The target is a toxin from Asticcacaulis.

Target sequence: MATYSLTADADRDLTAIYFYTFDSFGENQADLYTNRMISAFELLAQMPFSGRKVAHIHSDTRSFPHESHVIYYEVVDSDVVIIRILHHAQDPLRQFK

Starting nanobody, numbered sequentially along the chain: EVQLVESGGGTVQPGGSLRLSCEVSGTSFYLYSGGWDRQAPGKQRELVATIGMFGATSYADSVKGRFAISRDKDKNTVYLEMNNLKPEDTAVYYCDVEVIYPGSFTGERSWGQGTQVTVSS

Folding the sequences together gives this model.
């Protein structure tokens, strides 16, 4: 079965999203939003080529928009590696470099 | 403030296995990251393994493929499974955690008292 994993950077991105959401909207909303994000990771693991190639950022990186964020990931040996999770208003070129 | 209780150390023959546990307790905290450091006599303390809030792991090159870090969110416990142990793995192993307190959104890094792992024939 295809699986996903998070890089350390992606784990920190999701952690920051959790606590930002917790601070702004409460624990229930933080739980709900991050659980939906995890479900999106699971969907990507099942359909790894659903995201759009973003070769201008990195040759093997794909992007998948999800609510207020964009999931950046790669496919490695049929597994999905989540690289970064950035707010859609952020400049990905600044965040990747 | 949190308290850390480490367990699972001991003496084992080369090639053997041990499982370390670090239970983190306290009120109103989230376990932001878990990890294990080690220090052998006369050596510098080194980071062995880490695990993030959402499961991302990293390992020192010397233990890759032999050690596995994990966590149980429900129990606020961090585990280190150590397989194929070698004499050079002999050290005091310290639980190394970061927690966040949601009321103040402040972080705190905390270390355990250490548990001895000895690998000898």
């Amino acid at each position: 079965m295809a699986t996903y994993s998070l890089t350390a950077d992606a784990d920190r991105d999701l952690t920051a999203i959790y606590f930002y959401t917790f601070d702004s909207f409460g624990e229930n909303q933080a739980d709900l939003y991050t659980n939906r994000m995890i479900s999106a990771f699971e969907l990507l693991a099942q359909m790894p080529f659903s995201g759009r190639k973003v070769a201008h950022i990195h040759s093997d990186t794909r992007s998948f928009p999800h609510e207020s964020h964009v999931i950046y990931y790669e496919v490695v040996d049929s597994d999905v590696v989540i690289i970064r999770i950035l707010h859609h208003a952020q400049d990905p070129l600044r965040q990747f470099k | 403030e949190v308290q850390l209780v480490e367990s699972g150390g001991g003496t084992v023959q080369p090639g053997g296995s041990l499982r370390l546990s670090c239970e983190v307790s306290g009120t109103s905290f989230y376990l932001y990251s878990g990890g294990w450091d080690r220090q052998a006599p006369g050596k510098q303390r080194e980071l062995v393994a880490t695990i993030g809030m959402f499961g991302a792991t990293s390992y020192a090159d010397s233990v890759k493929g032999r050690f596995a870090i994990s966590r149980d969110k429900d129990k606020n416990t961090v585990y280190l499974e150590m397989n194929n142990l070698k004499p050079e793995d002999t050290a005091v192993y310290y639980c190394d955690v970061e927690v966040i307190y949601p009321g103040s959104f402040t972080g705190e890094r905390s270390w355990g008292q250490g548990t001895q792992v000895t690998v000898s024939s």

All structures and outcomes here were predicted by computer, and none was measured in an experiment.

## Candidate 1

The binder's CDR2 loop took F to M at position 54 and G to R at 55, and CDR3 took P to L at 102. The predicted effect on binding, judged against the starting design as parent, was a large reduction. M54 kept the backbone hydrogen bond to target D11 and contact with L14, but lost the ring's contacts with T15 and I38. R55 added nothing, and L102 left target F22 and only grazed F19. Poorer hydrophobic packing was a plausible cause.

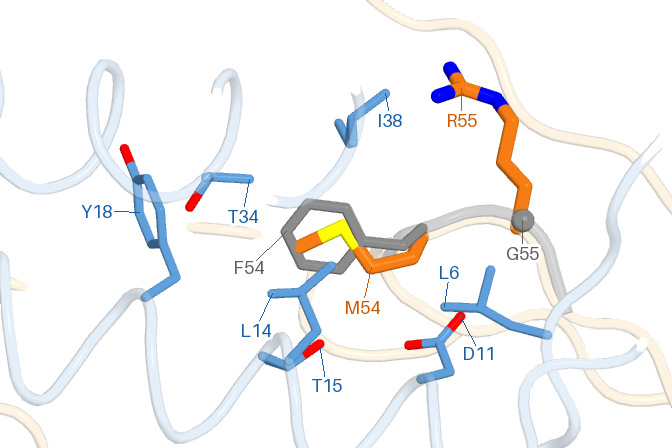
F to M at 54 and G to R at 55 near target D11, L14, T15 and I38, with old side chains gray, new ones orange and target residues blue. Only one of the repeated predictions is pictured each time, with dashes for its possible hydrogen bonds; a bond that most other predictions lack is treated as absent in the text.

## Candidate 2

Next to the parent, a variant with Y to F at position 30 in CDR1, M to L at 53 and F to L at 105 was predicted to bind worse. Lacking a hydroxyl, F30 lost the hydrogen bond to target E27. L53 no longer reached target Y18, and L105 gave up F19 and F22. Binder F54 gained target T34, but the coverage of the target's aromatic residues had thinned.

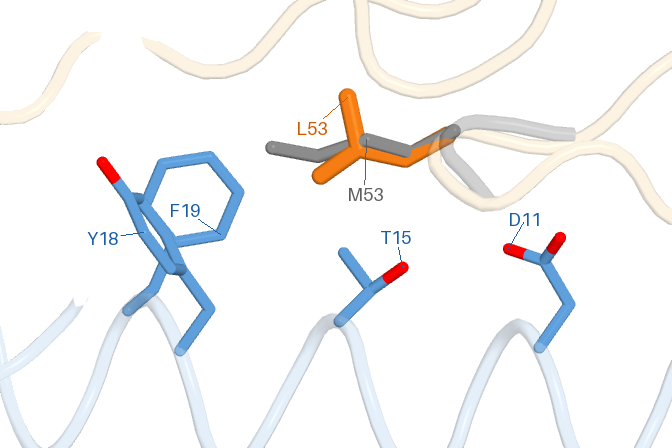
M to L at 53, with target D11, T15, Y18 and F19.

## Candidate 3

With G to T at position 52 and F to P at 54, the binder was expected to hold the target far less firmly. It could not be placed reliably. Proline has no backbone NH and restricts a loop's shape, so it may have disrupted the hydrogen bonding to target D11 while also removing the ring against L14 and I38.

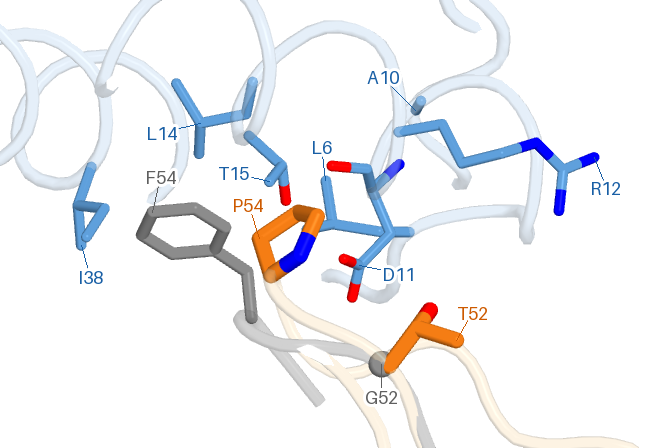
F to P at 54 and G to T at 52, laid onto the parent's pose near target D11, L14, T15 and I38.

## Candidate 4

The computed effect of G to Y at position 52 was an improvement. Glycine, with no side chain, had only brushed target D11, whereas tyrosine lay against both A8 and D11. The ring probably filled unused space beside the target helix. This candidate became the parent.

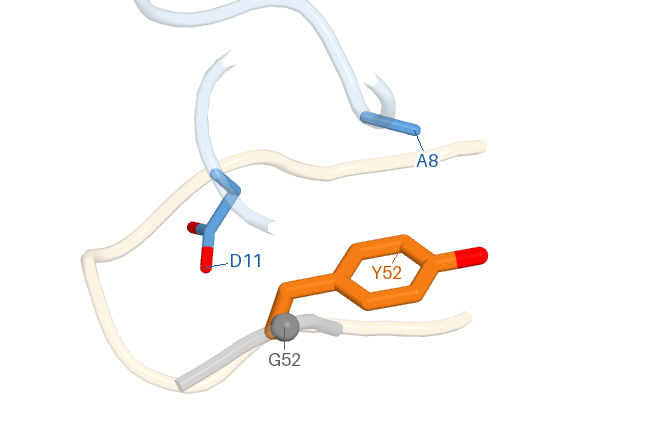
G to Y at 52, with target A8 and D11.

## Candidate 5

The variant with P to W at position 102 bound worse than the parent in the prediction. Tryptophan touched target F22, as proline had, and found no further partner. Meanwhile binder F54 lost a contact with target Y18, suggesting that the added bulk shifted the fit elsewhere.

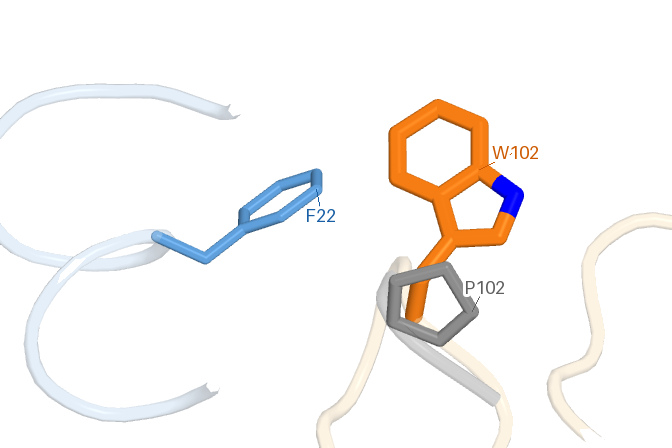
P to W at 102, with target F22.

## Candidate 6

With Y to I at position 30, S to T at 58 and I to R at 100, the modelled binder held the target more firmly. R100 preserved the contact with target F19 and added a salt bridge to D23, a pairing suited to arginine's long chain and charged tip. I30 stayed against target F19 and F22 but gave up the hydrogen bonds to Y18 and E27, and T58 grazed A8.

Binder Y32 also gained target F19 and Y52 gained R12, while P102 lost F22 and F105 lost F19. The salt bridge was an appealing explanation, but no change was tested alone. All three passed into the new parent.

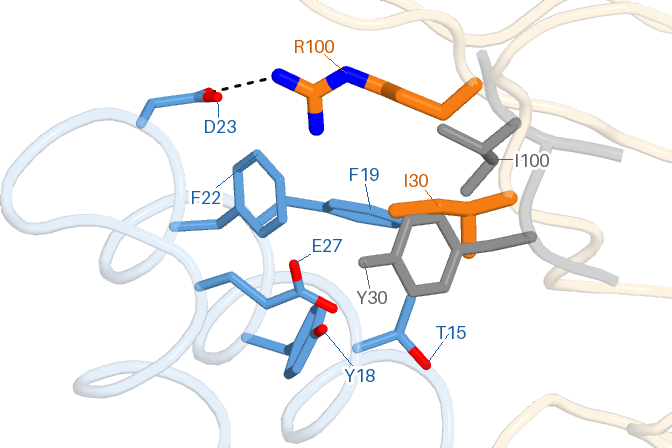
Y to I at 30 and I to R at 100, with target Y18, F19, F22, D23 and E27.

## Candidate 7

The predicted effect of S to A at position 33, E to Q at 98 and S to D at 104 was roughly neutral. Uncharged Q98 lost the salt bridge to target R12. The faint contacts of S33 with target R12 and S104 with D23 also disappeared, and binder M53 left target F19. The bridge to R12 therefore seemed dispensable, at least in this combination. The parent was retained.

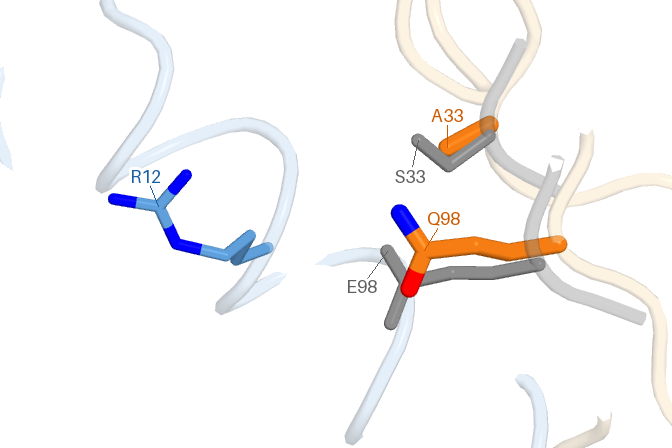
E to Q at 98 and S to A at 33, with target R12.

## Candidate 8

Compared with the parent, the variant with M to F at position 53 and G to L at 55 was predicted to bind worse. Both backbone hydrogen bonds to target D11 survived, but F53 missed Y18, as leucine had, and neighboring F54 lost target I38. L55 gained nothing. Methionine's flexibility may have let it reach where a rigid ring could not.

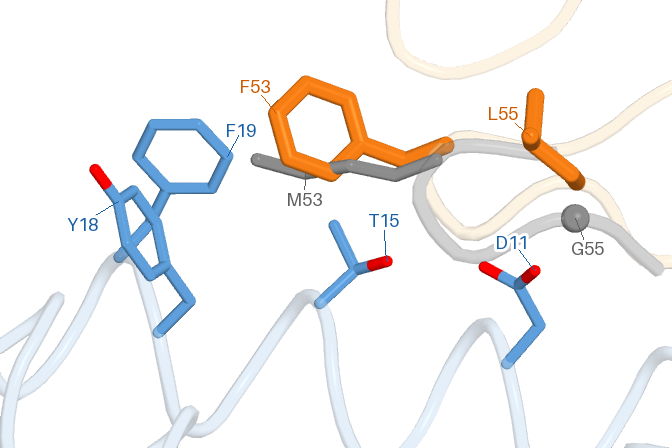
M to F at 53 and G to L at 55, with target D11, T15, Y18 and F19.

## Candidate 9

With Y to F at position 32, E to Q at 98 and S to G at 104, the binder's computed hold was less firm. F32 kept target T15 and F19, G104 still brushed D23, and Q98 again lost the salt bridge to R12. Candidate 7 had tolerated that loss, so the contacts did not fully explain the decline.

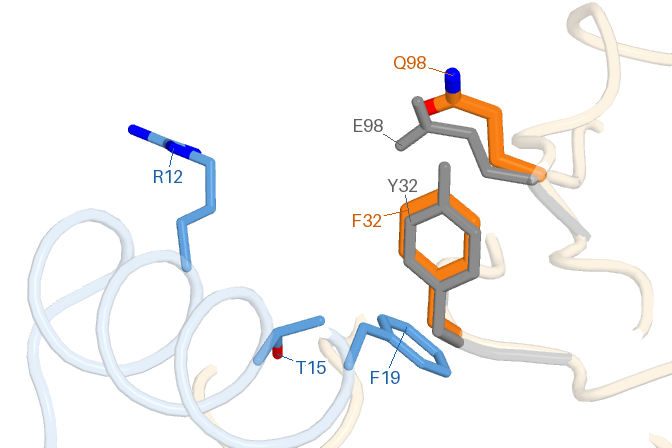
Y to F at 32 and E to Q at 98, with target R12, T15 and F19.

## Candidate 10

The effect of M to N at position 53, G to R at 55 and E to S at 98 was a large reduction in predicted binding. Short, polar N53 kept target T15 but reached neither Y18 nor F19. S98 lost the salt bridge to target R12, and R55 offered only the backbone bond glycine had already made. Uncovering the aromatic residues probably contributed.

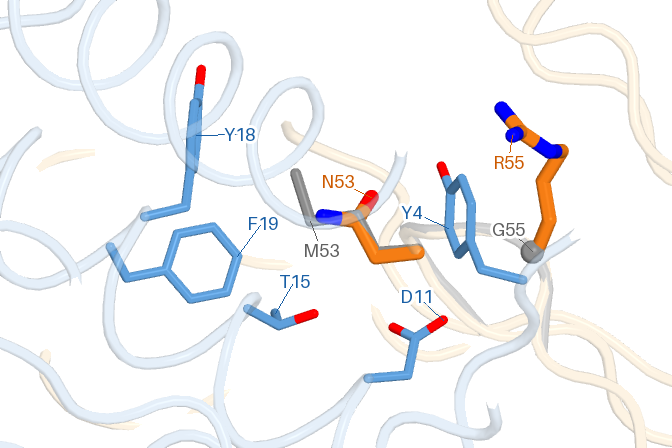
M to N at 53 and G to R at 55, with target D11, T15, Y18 and F19.

## Candidate 11

With Y to F at position 32 as its only change, this variant was predicted to bind about as well as the parent. Either ring rested against target T15 and F19, so the hydroxyl appeared unnecessary. This change by itself was thus unlikely to account for candidate 9. The parent kept its tyrosine.

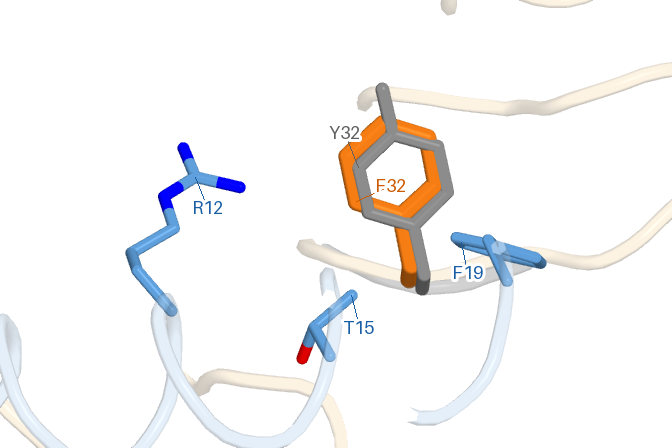
Y to F at 32, with target R12, T15 and F19.

## Candidate 12

With S to A at position 33, Y to I at 52 and M to L at 53, the modelled hold on the target was far weaker. No dependable binding position emerged. In the parent, Y52 and M53 together covered target A8, D11, R12, T15, Y18 and F19. Shorter, branched side chains may have fitted that helix face poorly.

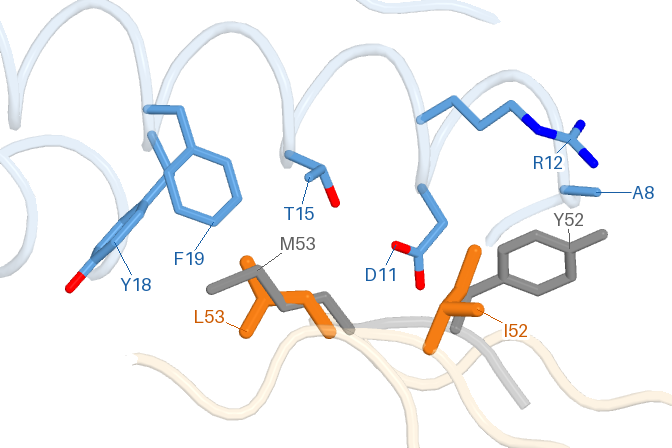
M to L at 53 and Y to I at 52, with target A8, D11, R12, T15, Y18 and F19.

## Candidate 13

The computed effect of Y to P at position 32 and Y to D at 52 was a large reduction in binding. The arrangement of the complex became uncertain. The changes removed the rings that had met target T15 and F19 on one side and A8, D11 and R12 on the other. Proline may also have distorted CDR1, and aspartate may have been repelled by target D11.

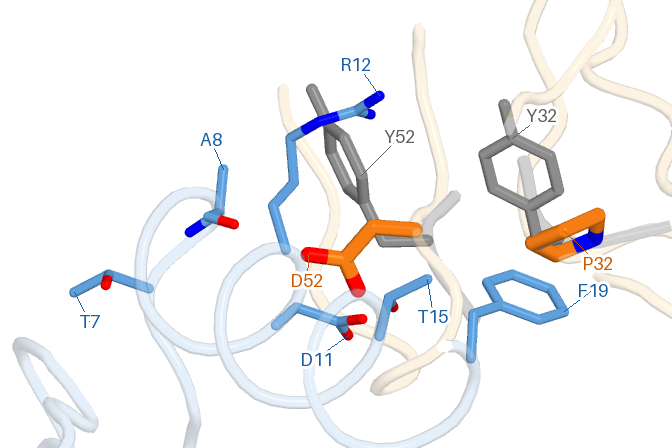
Y to D at 52 and Y to P at 32, laid onto the parent's pose near target A8, D11, R12, T15 and F19.

## Candidate 14

Next to the parent, the variant with F to V at position 54 was expected to bind far worse. This single change left no trustworthy placement. The parent's F54 had nestled among target D11, L14, T15, Y18, T34 and I38. Valine is hydrophobic too, but was probably too short to fill that site, which made F54 look like an anchor.

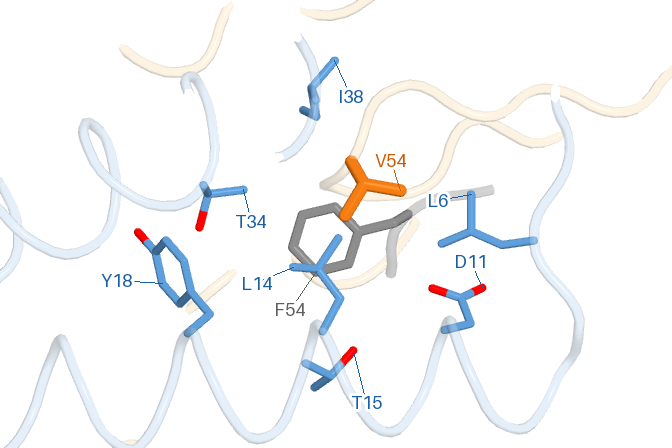
F to V at 54, with target D11, L14, T15, Y18, T34 and I38.

## Candidate 15

With G to K at position 55 and S to R at 104, the binder was predicted to hold the target less firmly. K55 kept the backbone bond to target D11 without forming a salt bridge, and R104 made no lasting contact. Binder P102 regained target F22 and the G103 backbone bonded to D23, so the contacts did not explain the result. The CDR2 turn may have needed glycine's backbone freedom.

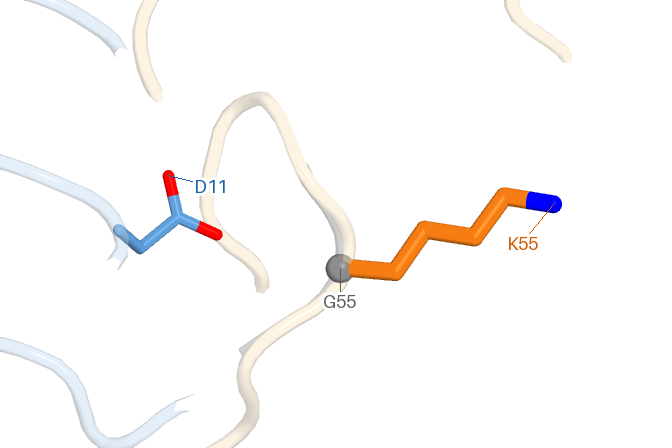
G to K at 55, with target D11.

## Candidate 16

The modelled effect of Y to G at position 52, Y to D at 101 and R to H at 109 was a reduction in binding. Binder positions 101 and 109 had no consistent target contact before or after. G52 lost target A8 and R12 and merely grazed D11. Undoing the gain of candidate 4 was the likeliest cause.

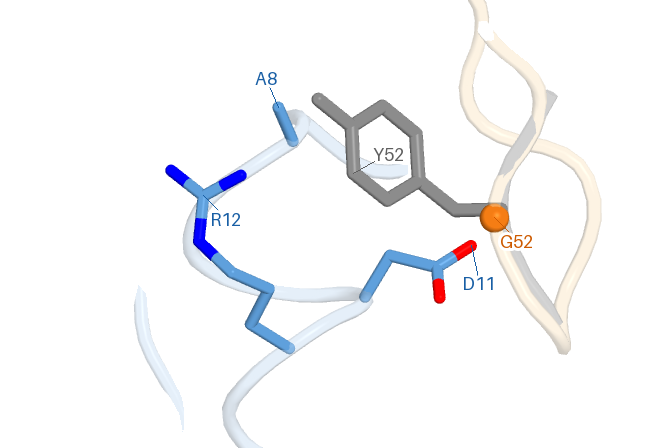
Y to G at 52, with target A8, D11 and R12.

## Candidate 17

The variant with Y to N at position 52 and F to N at 54 bound far worse than the parent in the prediction. It could not be positioned with confidence. Both CDR2 rings had given way to small polar amides, which presumably could neither cover target A8 and R12 nor fill the hydrophobic site at L14 and I38.

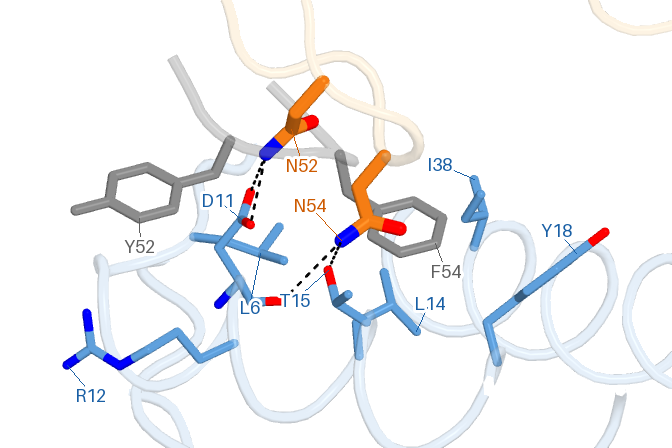
F to N at 54 and Y to N at 52, with target D11, R12, L14, T15, Y18 and I38.

## Candidate 18

With S to R at position 33 and P to R at 102, the binder was expected to hold the target more firmly. The parent's P102 had no stable contact, whereas R102 lay along target F22 and formed a salt bridge with E27. R33 made no persistent contact. Binder Y52 gained a hydrogen bond to target R12, and M53 lost F19. Arginine's charge, which the earlier leucine and tryptophan lacked, plausibly helped at 102, though it was not tested alone. Both changes were kept.

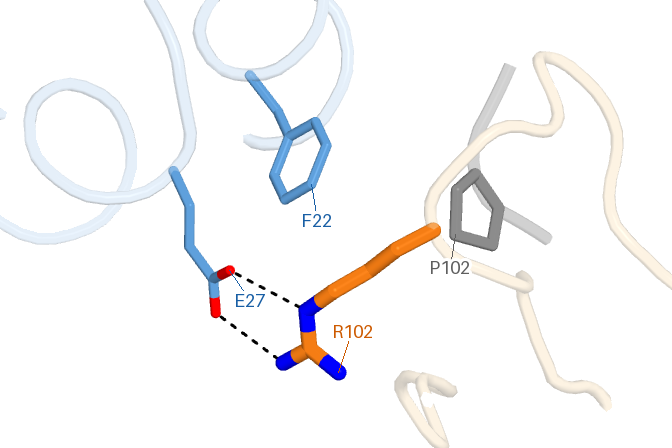
P to R at 102, with target F22 and E27.

## The final design

Candidate 18 was the best overall, with a confidently modelled interface and far better predicted binding than the start. It carried I30, R33, Y52, T58, R100 and R102 as its changes.

Final sequence: EVQLVESGGGTVQPGGSLRLSCEVSGTSFILYRGGWDRQAPGKQRELVATIYMFGATTYADSVKGRFAISRDKDKNTVYLEMNNLKPEDTAVYYCDVEVRYRGSFTGERSWGQGTQVTVSS

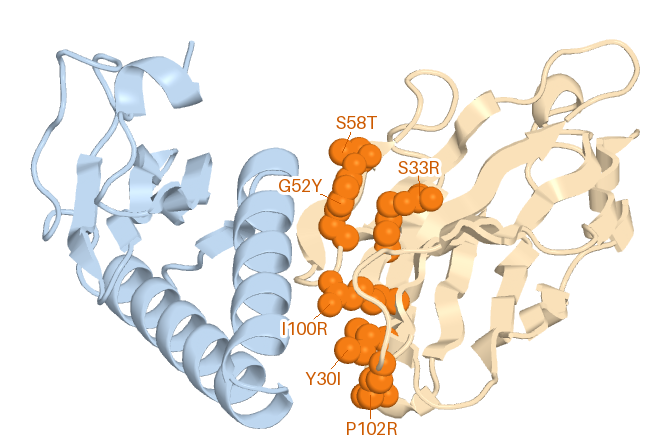
The final complex, with the target pale blue, the binder pale orange and side chains that differ from the start as orange spheres.

## What the predictions favored

CDR2 carried the core of the interface. The predictions favored phenylalanine at binder position 54, among target L14, Y18, T34 and I38, tyrosine at 52 over A8, D11 and R12, and flexible methionine at 53 against T15 and Y18. The backbone of binder residues 53 to 56 hydrogen-bonded to target D11, with glycine retained at 55.

Around target F19 and F22, they favored hydrophobic cover from binder I30 and from a ring at 32, either tyrosine or phenylalanine. The best design also had arginines at 100 and 102, each lying against an aromatic residue while pairing with acidic D23 or E27, and F105 beside target D23.

The changes to avoid were smaller side chains at binder positions 52 and 54, and tryptophan at 102. Replacing M53 or G55, or putting proline at 32, also accompanied weaker predicted binding, though always alongside other changes.